Researcher: The binder covers a surface of strands and loops, mixing hydrophobic and basic side chains, on the tRNA-binding domain of methionine--tRNA ligase from Paracidovorax citrulli.

The target sequence is: DFAKIDLRIALIVNCEPVEGSTKLLRLTLDVGEGRHRNVFSGIASAYRPEELVGKLTVMVANLAPRKMKFGVSEGMVLAASHGDEKAHPGIHVLNPWPGATPGMRVR

The starting design, a 78-residue minibinder, is: GEPESLEDLLREALANADESDPDEQFLIYDRFYFEALRNGLFTEEDERRFRAVPAEGEPSPEAFRRAMEELLEELERQ

In silico complex, binder last:
């Protein structure tokens, strides 16, 4: 079952607030496949766009595209949080140790 | 974190979605899908239900939610 999930290192090449949303950021991701992906992520409460651009993160790369009112989302950025966001707020995206590059598969 | 039944995961996700901003609902649904998949909770038929969300002209989150509700109803009948 874990083998069905394609986790990849992605470079955040751009990040923007989403017009009409206070929770979403629009990420432009390089996953080492010769094109960029558009991905929406609910991390605006934890991050400003300028903190993320140029950083590597981990994403699920094999989800079906999601048609949304803001556009099409082509993946899911992983984040760590406690199971009880009310009692223990905080959303933390993942950054690999130095040396990782876009497209590397997490195994 | 504890492993949970698919029924419990569905109930939690739907309840969270009801309390959330509509703009955030797809995040809850994708989290549900990822958790169910990584914990091996889907049958092949269940998984296909969510992969083939086809309804042209419908918002993706709405169709996803409908599939979740249908699956929950099926599970509650067992």
């Amino acid at each position: 079952d874990f083998a069905k999930i394609d986790l990849r290192i992605a470079l955040i090449v751009n990040c923007e607030p989403v017009e009409g949303s206070t929770k979403l950021l629009r990420l432009t991701l390089d996953v080492g496949e010769g094109r960029h992906r558009n991905v929406f992520s609910g991390i605006a409460s934890a991050y400003r766009p300028e903190e993320l651009v140029g950083k590597l993160t981990v994403m699920v790369a094999n989800l079906a595209p999601r048609k949304m009112k803001f556009g099409v989302s082509e993946g899911m950025v992983l984040a760590a949080s406690h199971g009880d966001e009310k009692a223990h707020p905080g959303i933390h995206v993942l950054n690999p140790w130095p040396g990782a590059t876009p497209g590397m598969r997490v195994r | 974190g504890e492993p949970e039944s698919l029924e419990d995961l569905l109930r939690e996700a739907l309840a969270n979605a009801d309390e959330s901003d509509p703009d955030e609902q797809f995040l809850i649904y994708d989290r549900f899908y990822f958790e169910a998949l990584r914990n091996g909770l889907f049958t092949e038929e269940d998984e296909r239900r969510f992969r083939a969300v086809p309804a042209e002209g419908e918002p993706s989150p709405e169709a996803f939610r409908r599939a979740m509700e249908e699956l929950l109803e099926e599970l509650e009948r067992q």

Modeller: All structures and binding outcomes here are computed, not measured.

Researcher: The first step is L27Y with S60N. Binder Leu27, in helix 2, rests against target Leu24, Ser41 and Gly42; the binder's loop residue Ser60 grazes target Lys67. Which way does binding move?

Modeller: Downward, in the prediction, and no reliable pose emerges. Tyrosine may be too bulky there, though either replacement could be responsible.

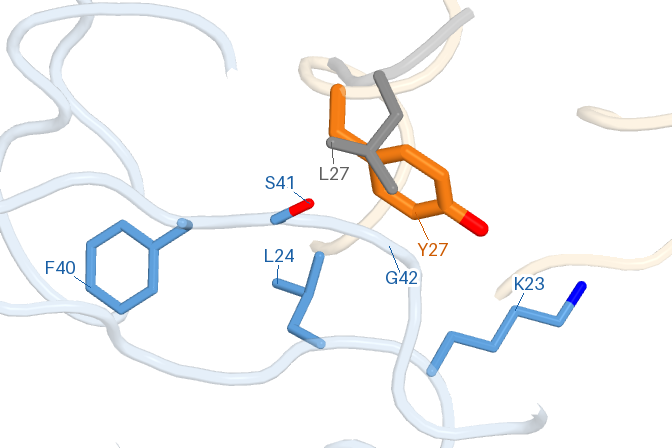
L27Y near target Leu24, Ser41 and Gly42, with the old side chain gray, the new one orange and target residues blue. In every panel, a dashed line is a polar contact in that particular model; the discussion ignores those that don't recur across predictions.

Researcher: E24Y and F26L change helix 2, where Glu24 contacts target Lys23, and Phe26 meets target Leu24, Phe40 and Met68. I only have budget for improvements. Does this qualify?

Modeller: It doesn't; predicted binding falls. The binder's placement is uncertain, so contacts cannot explain why.

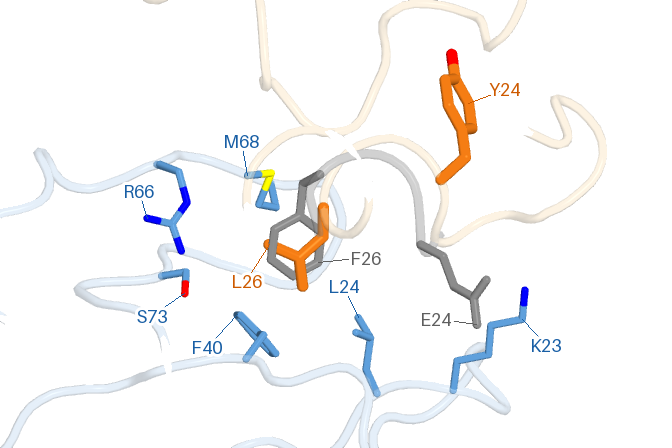
E24Y and F26L near target Lys23, Leu24, Phe40 and Met68.

Researcher: Binder Arg31, in helix 2, only brushes target Met76. Does R31E weaken binding?

Modeller: No, predicted binding is about unchanged. Glutamate finds no lasting partner, suggesting a peripheral position. The starting design stays.

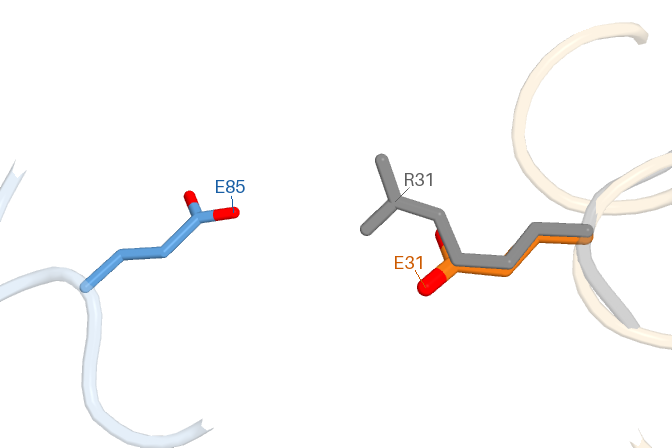
R31E with target Glu85.

Researcher: Binder Tyr33, in helix 2, contacts target Leu63, while the binder's loop residue Pro59 grazes target Lys67. How does Y33E with P59F compare with the best design so far?

Modeller: It is predicted to outperform it by a wide margin, and both replacements carry forward. Binder Glu33 keeps the Leu63 contact, touches target Ala64, hydrogen-bonds to its backbone and forms a salt bridge with target Arg66. Binder Phe59 lies along target Lys67, Met68 and Lys69.

The pose also shifts: binder Phe50 gains packing against target Arg66 as binder Asp30 loses it, and binder Arg51 reaches target Asn62 and Ala64. Polar pairing and added burial may both help, but neither replacement is isolated.

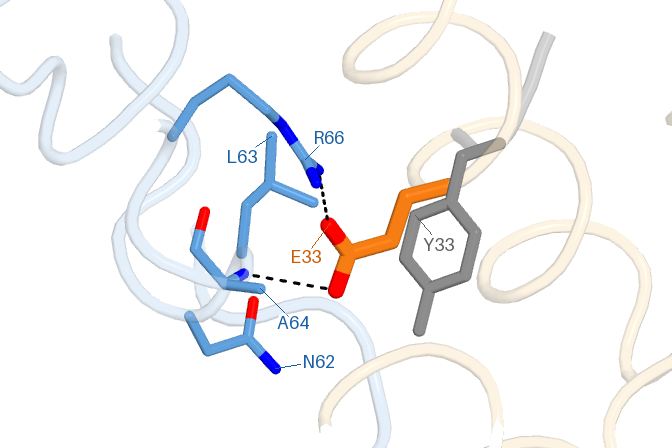
Y33E near target Leu63, Ala64 and Arg66.

Researcher: Binder Arg38, in helix 2, leans on target Ile5. Is R38F an improvement?

Modeller: No, modelled binding is about level, so arginine stays. Phenylalanine touches both target Phe2 and Ile5, but the extra hydrophobic contact apparently adds little.

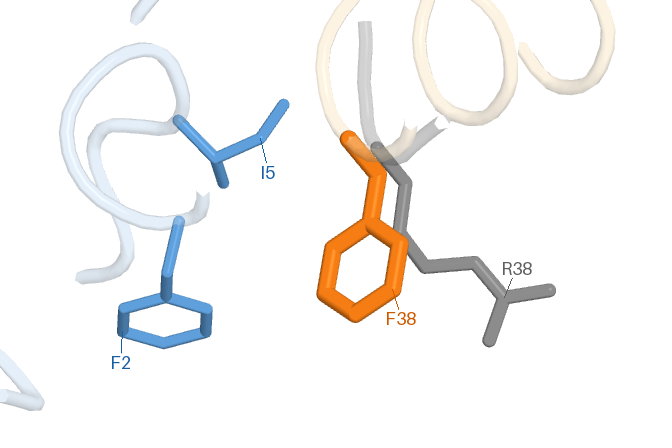
R38F near target Phe2 and Ile5.

Researcher: Binder Arg51, in helix 3, hydrogen-bonds to the target's Asn62 backbone and contacts its Ala64. Binder Pro54, in a loop, skims target Pro65, Arg66 and Lys67. R51E with P54I: tighter, looser or the same?

Modeller: Looser, by prediction. Binder Ile54 meets target Ala64 and Arg66, but binder Glu51 disengages, and binder Glu33 and Phe50 lose some packing. Glutamate cannot donate arginine's hydrogen bond, which may contribute.

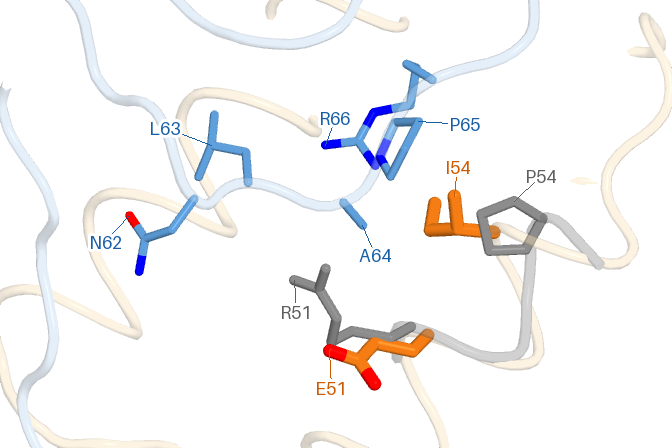
R51E and P54I near target Asn62, Ala64 and Arg66.

Researcher: Binder Phe26 now contacts target Leu24, Phe40, Arg66 and Met68. In which direction does F26I move binding?

Modeller: Neither way appreciably, as modelled, so phenylalanine stays. Isoleucine touches target Arg66, Met68 and Ser73. Target Arg66 loses its salt bridges to binder Asp30 and Glu33 but gains a hydrogen bond to the backbone of binder Phe50, perhaps compensating.

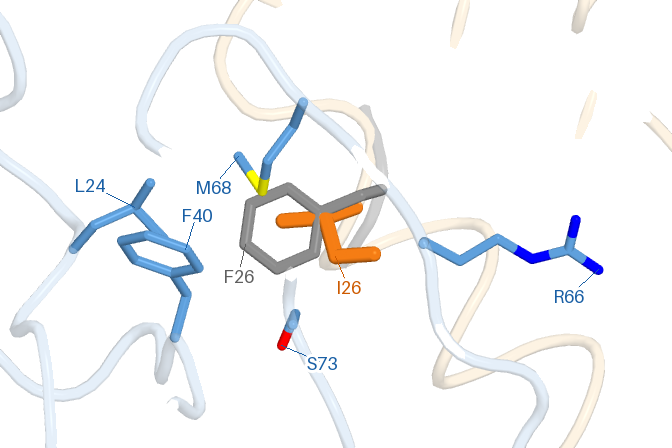
F26I near target Phe40, Arg66, Met68 and Ser73.

Researcher: In helix 2, binder Asp30 touches target Leu63 and pairs with target Arg66, while binder Leu37 meets target Ile5. Does D30T with L37M earn a place in my budget?

Modeller: It doesn't; computed binding goes down. Threonine contacts target Met76 instead, and methionine adds target Leu63. Elsewhere, hydrogen bonds rearrange and binder Asp23 loses its salt bridge to target Lys69. Lost charge pairing might matter, but the two replacements cannot be separated.

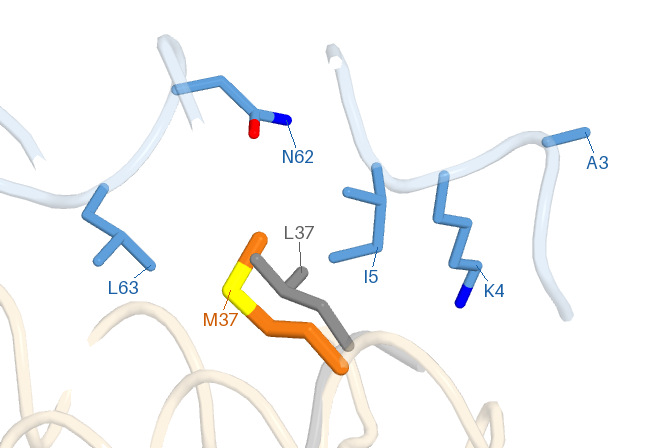
L37M near target Ile5 and Leu63.

Researcher: Binder Pro54 sits lightly against target Pro65 through Lys67. Does P54E make a weaker binder?

Modeller: Yes, a weaker one is predicted. Glutamate contacts target Ala64 and forms a salt bridge with target Arg66, but the pose shifts. Although binder Glu58 gains a salt bridge to target Lys67, binder Glu33 loses its hold on target Leu63 and the Ala64 backbone. The new pairings seem to cost more than they bring.

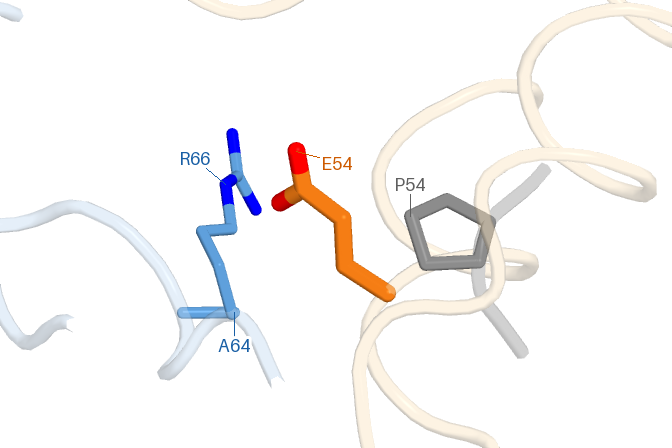
P54E near target Ala64 and Arg66, with the old binder laid onto the new pose.

Researcher: Binder Thr43, in a loop, has no persistent target contact. How does T43V compare with the best design so far?

Modeller: It is expected to underperform badly, and its pose is unresolved. Valine is similar in size but lacks the hydroxyl, which may stabilize the turn into helix 3.

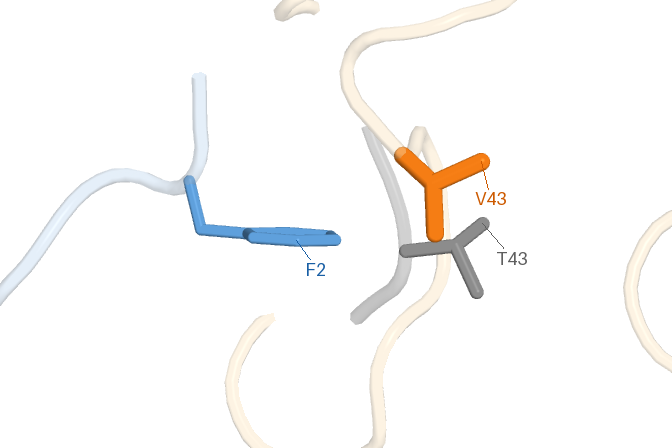
T43V near target Phe2, overlaid on the earlier design's pose.

Researcher: Its loop neighbour, Phe42, also lacks a lasting target contact. Is F42Y with T43Y an improvement?

Modeller: No, a large predicted regression, without a dependable pose. Both variants lacking Thr43 suffer, which suggests a structural role, although F42Y may contribute here.

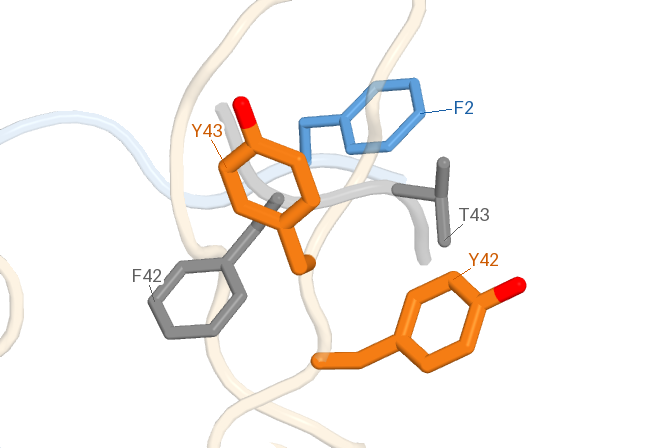
F42Y and T43Y near target Phe2, overlaid on the earlier design's pose.

Researcher: Binder Phe34, in helix 2, nestles among target Ile5, Val60, Met76 and Leu78. Binder Phe50, in helix 3, contacts target Arg66. What is the verdict on F34H with F50N?

Modeller: Much looser, as computed, with no trustworthy placement. Smaller, polar side chains probably sacrifice hydrophobic packing at one or both positions.

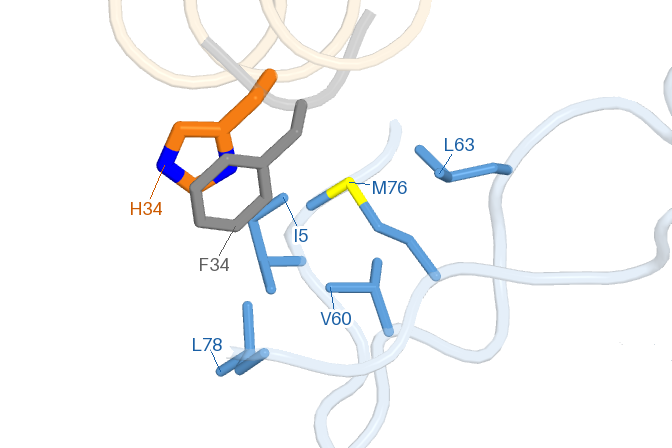
F34H near target Ile5, Val60, Met76 and Leu78, overlaid on the earlier design's pose.

Researcher: Binder Tyr29, in helix 2, hardly reaches target Arg66. Which way does Y29W take binding?

Modeller: Upward: predicted binding improves, and this becomes the best design so far. Tryptophan lies against target Arg66, its larger ring plausibly offering the arginine a broader face.

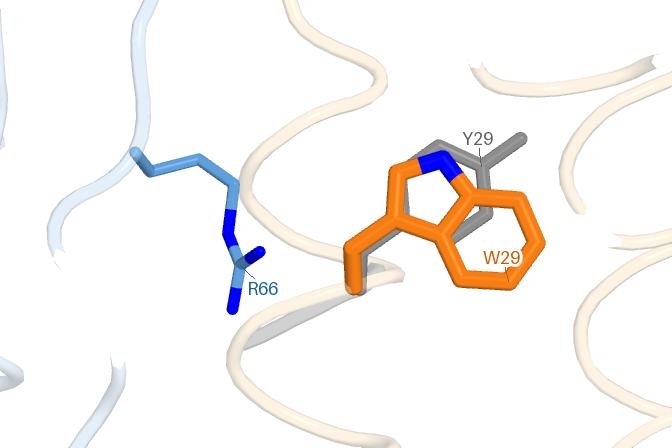
Y29W near target Arg66.

Researcher: Binder Phe34 covers the target's hydrophobic patch around Val60, and binder Phe59 lines target Lys67 through Lys69. Does F34I with F59L qualify for my budget?

Modeller: It doesn't; predicted binding drops sharply. Isoleucine trades target Leu78 for Leu63, and leucine keeps no stable contact, while salt bridges appear elsewhere. Hydrophobicity alone seems insufficient; aromatic size or shape probably matters at one position at least.

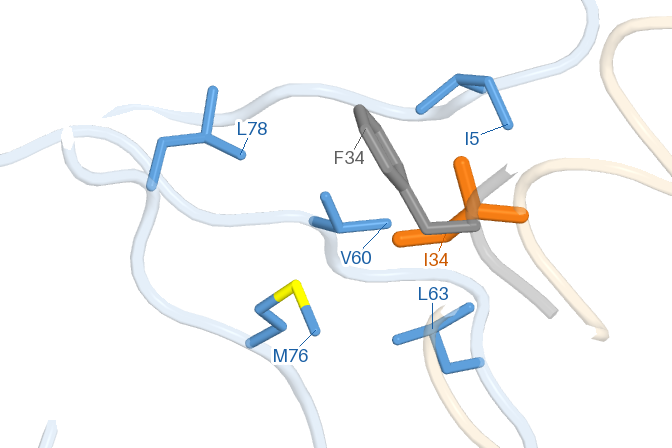
F34I near target Ile5, Val60, Leu63, Met76 and Leu78.

Researcher: Binder Arg51 holds the target's Asn62 backbone and touches its Ala64. Does R51A weaken binding?

Modeller: Yes, greatly, in the prediction. Alanine merely grazes target Ala64, and a salt bridge gained between binder Glu47 and target Lys4 does not compensate. This single replacement points to arginine's reach and hydrogen bond as important.

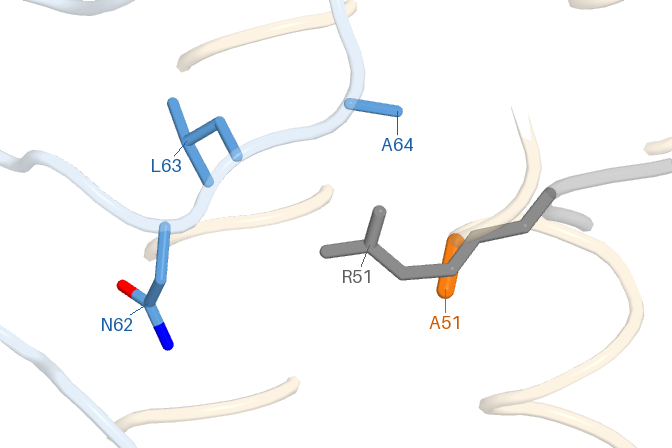
R51A near target Asn62, Leu63 and Ala64.

Researcher: Binder Ala13, in helix 1, has no regular target contact; binder Asp30 touches target Leu63 and pairs with target Arg66. How does A13S with D30E compare with the best design so far?

Modeller: It is predicted to outperform it, and both replacements are kept. Serine stays off the target, while glutamate contacts target Met76 and gives up the salt bridge. Binder Asp21 pairs with target Lys23, and binder Asp23 moves from target Lys69 and Phe70 to Ser21 and Leu24. Threonine at binder position 30 also reached Met76, in a poorer variant, so that contact alone does not explain the gain.

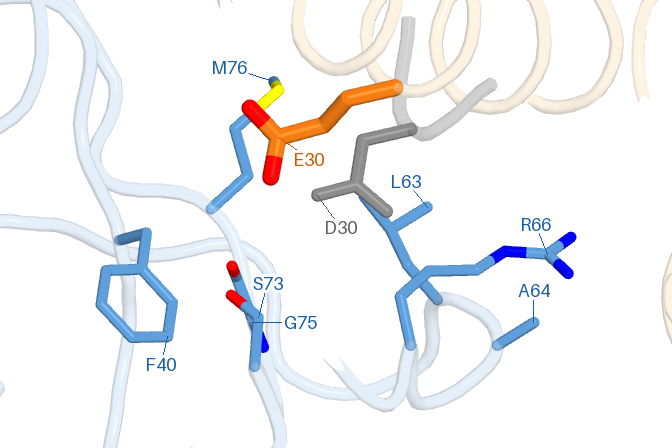
D30E near target Leu63, Arg66 and Met76.

Researcher: Which design is best overall?

Modeller: The one carrying A13S, Y29W, D30E, Y33E and P59F. It is predicted to bind far better than the start, with a confidently modelled interface.

Its sequence is: GEPESLEDLLRESLANADESDPDEQFLIWERFEFEALRNGLFTEEDERRFRAVPAEGEFSPEAFRRAMEELLEELERQ

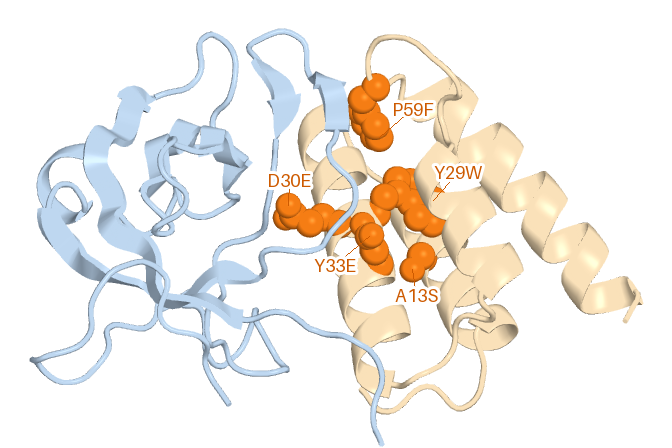
The final complex, with the target pale blue, the binder pale orange and side chains that differ from the start as orange spheres.

Researcher: What does this target want from a binder?

Modeller: The predictions favor a hydrophobic face on helix 2, with Phe34 against target Ile5, Val60, Met76 and Leu78, and Leu27 against target Leu24. They favor polar side chains that reach the target's backbone: binder Arg51 at target Asn62, and binder Glu33 at target Ala64. Aromatics suit binder position 59, beside target Met68, and position 29, although tryptophan's contact with target Arg66 is not evident in the final interface. Support for binder Arg51 and Trp29 comes from single replacements; for the others it comes from pairs.

The predictions argue against shrinking the binder's Phe34 together with Phe50 or Phe59, replacing its Thr43 even though it lies off the interface, or adding a salt bridge at the expense of existing contacts. Binder positions 26, 31 and 38 each tolerate a replacement without predicted gain.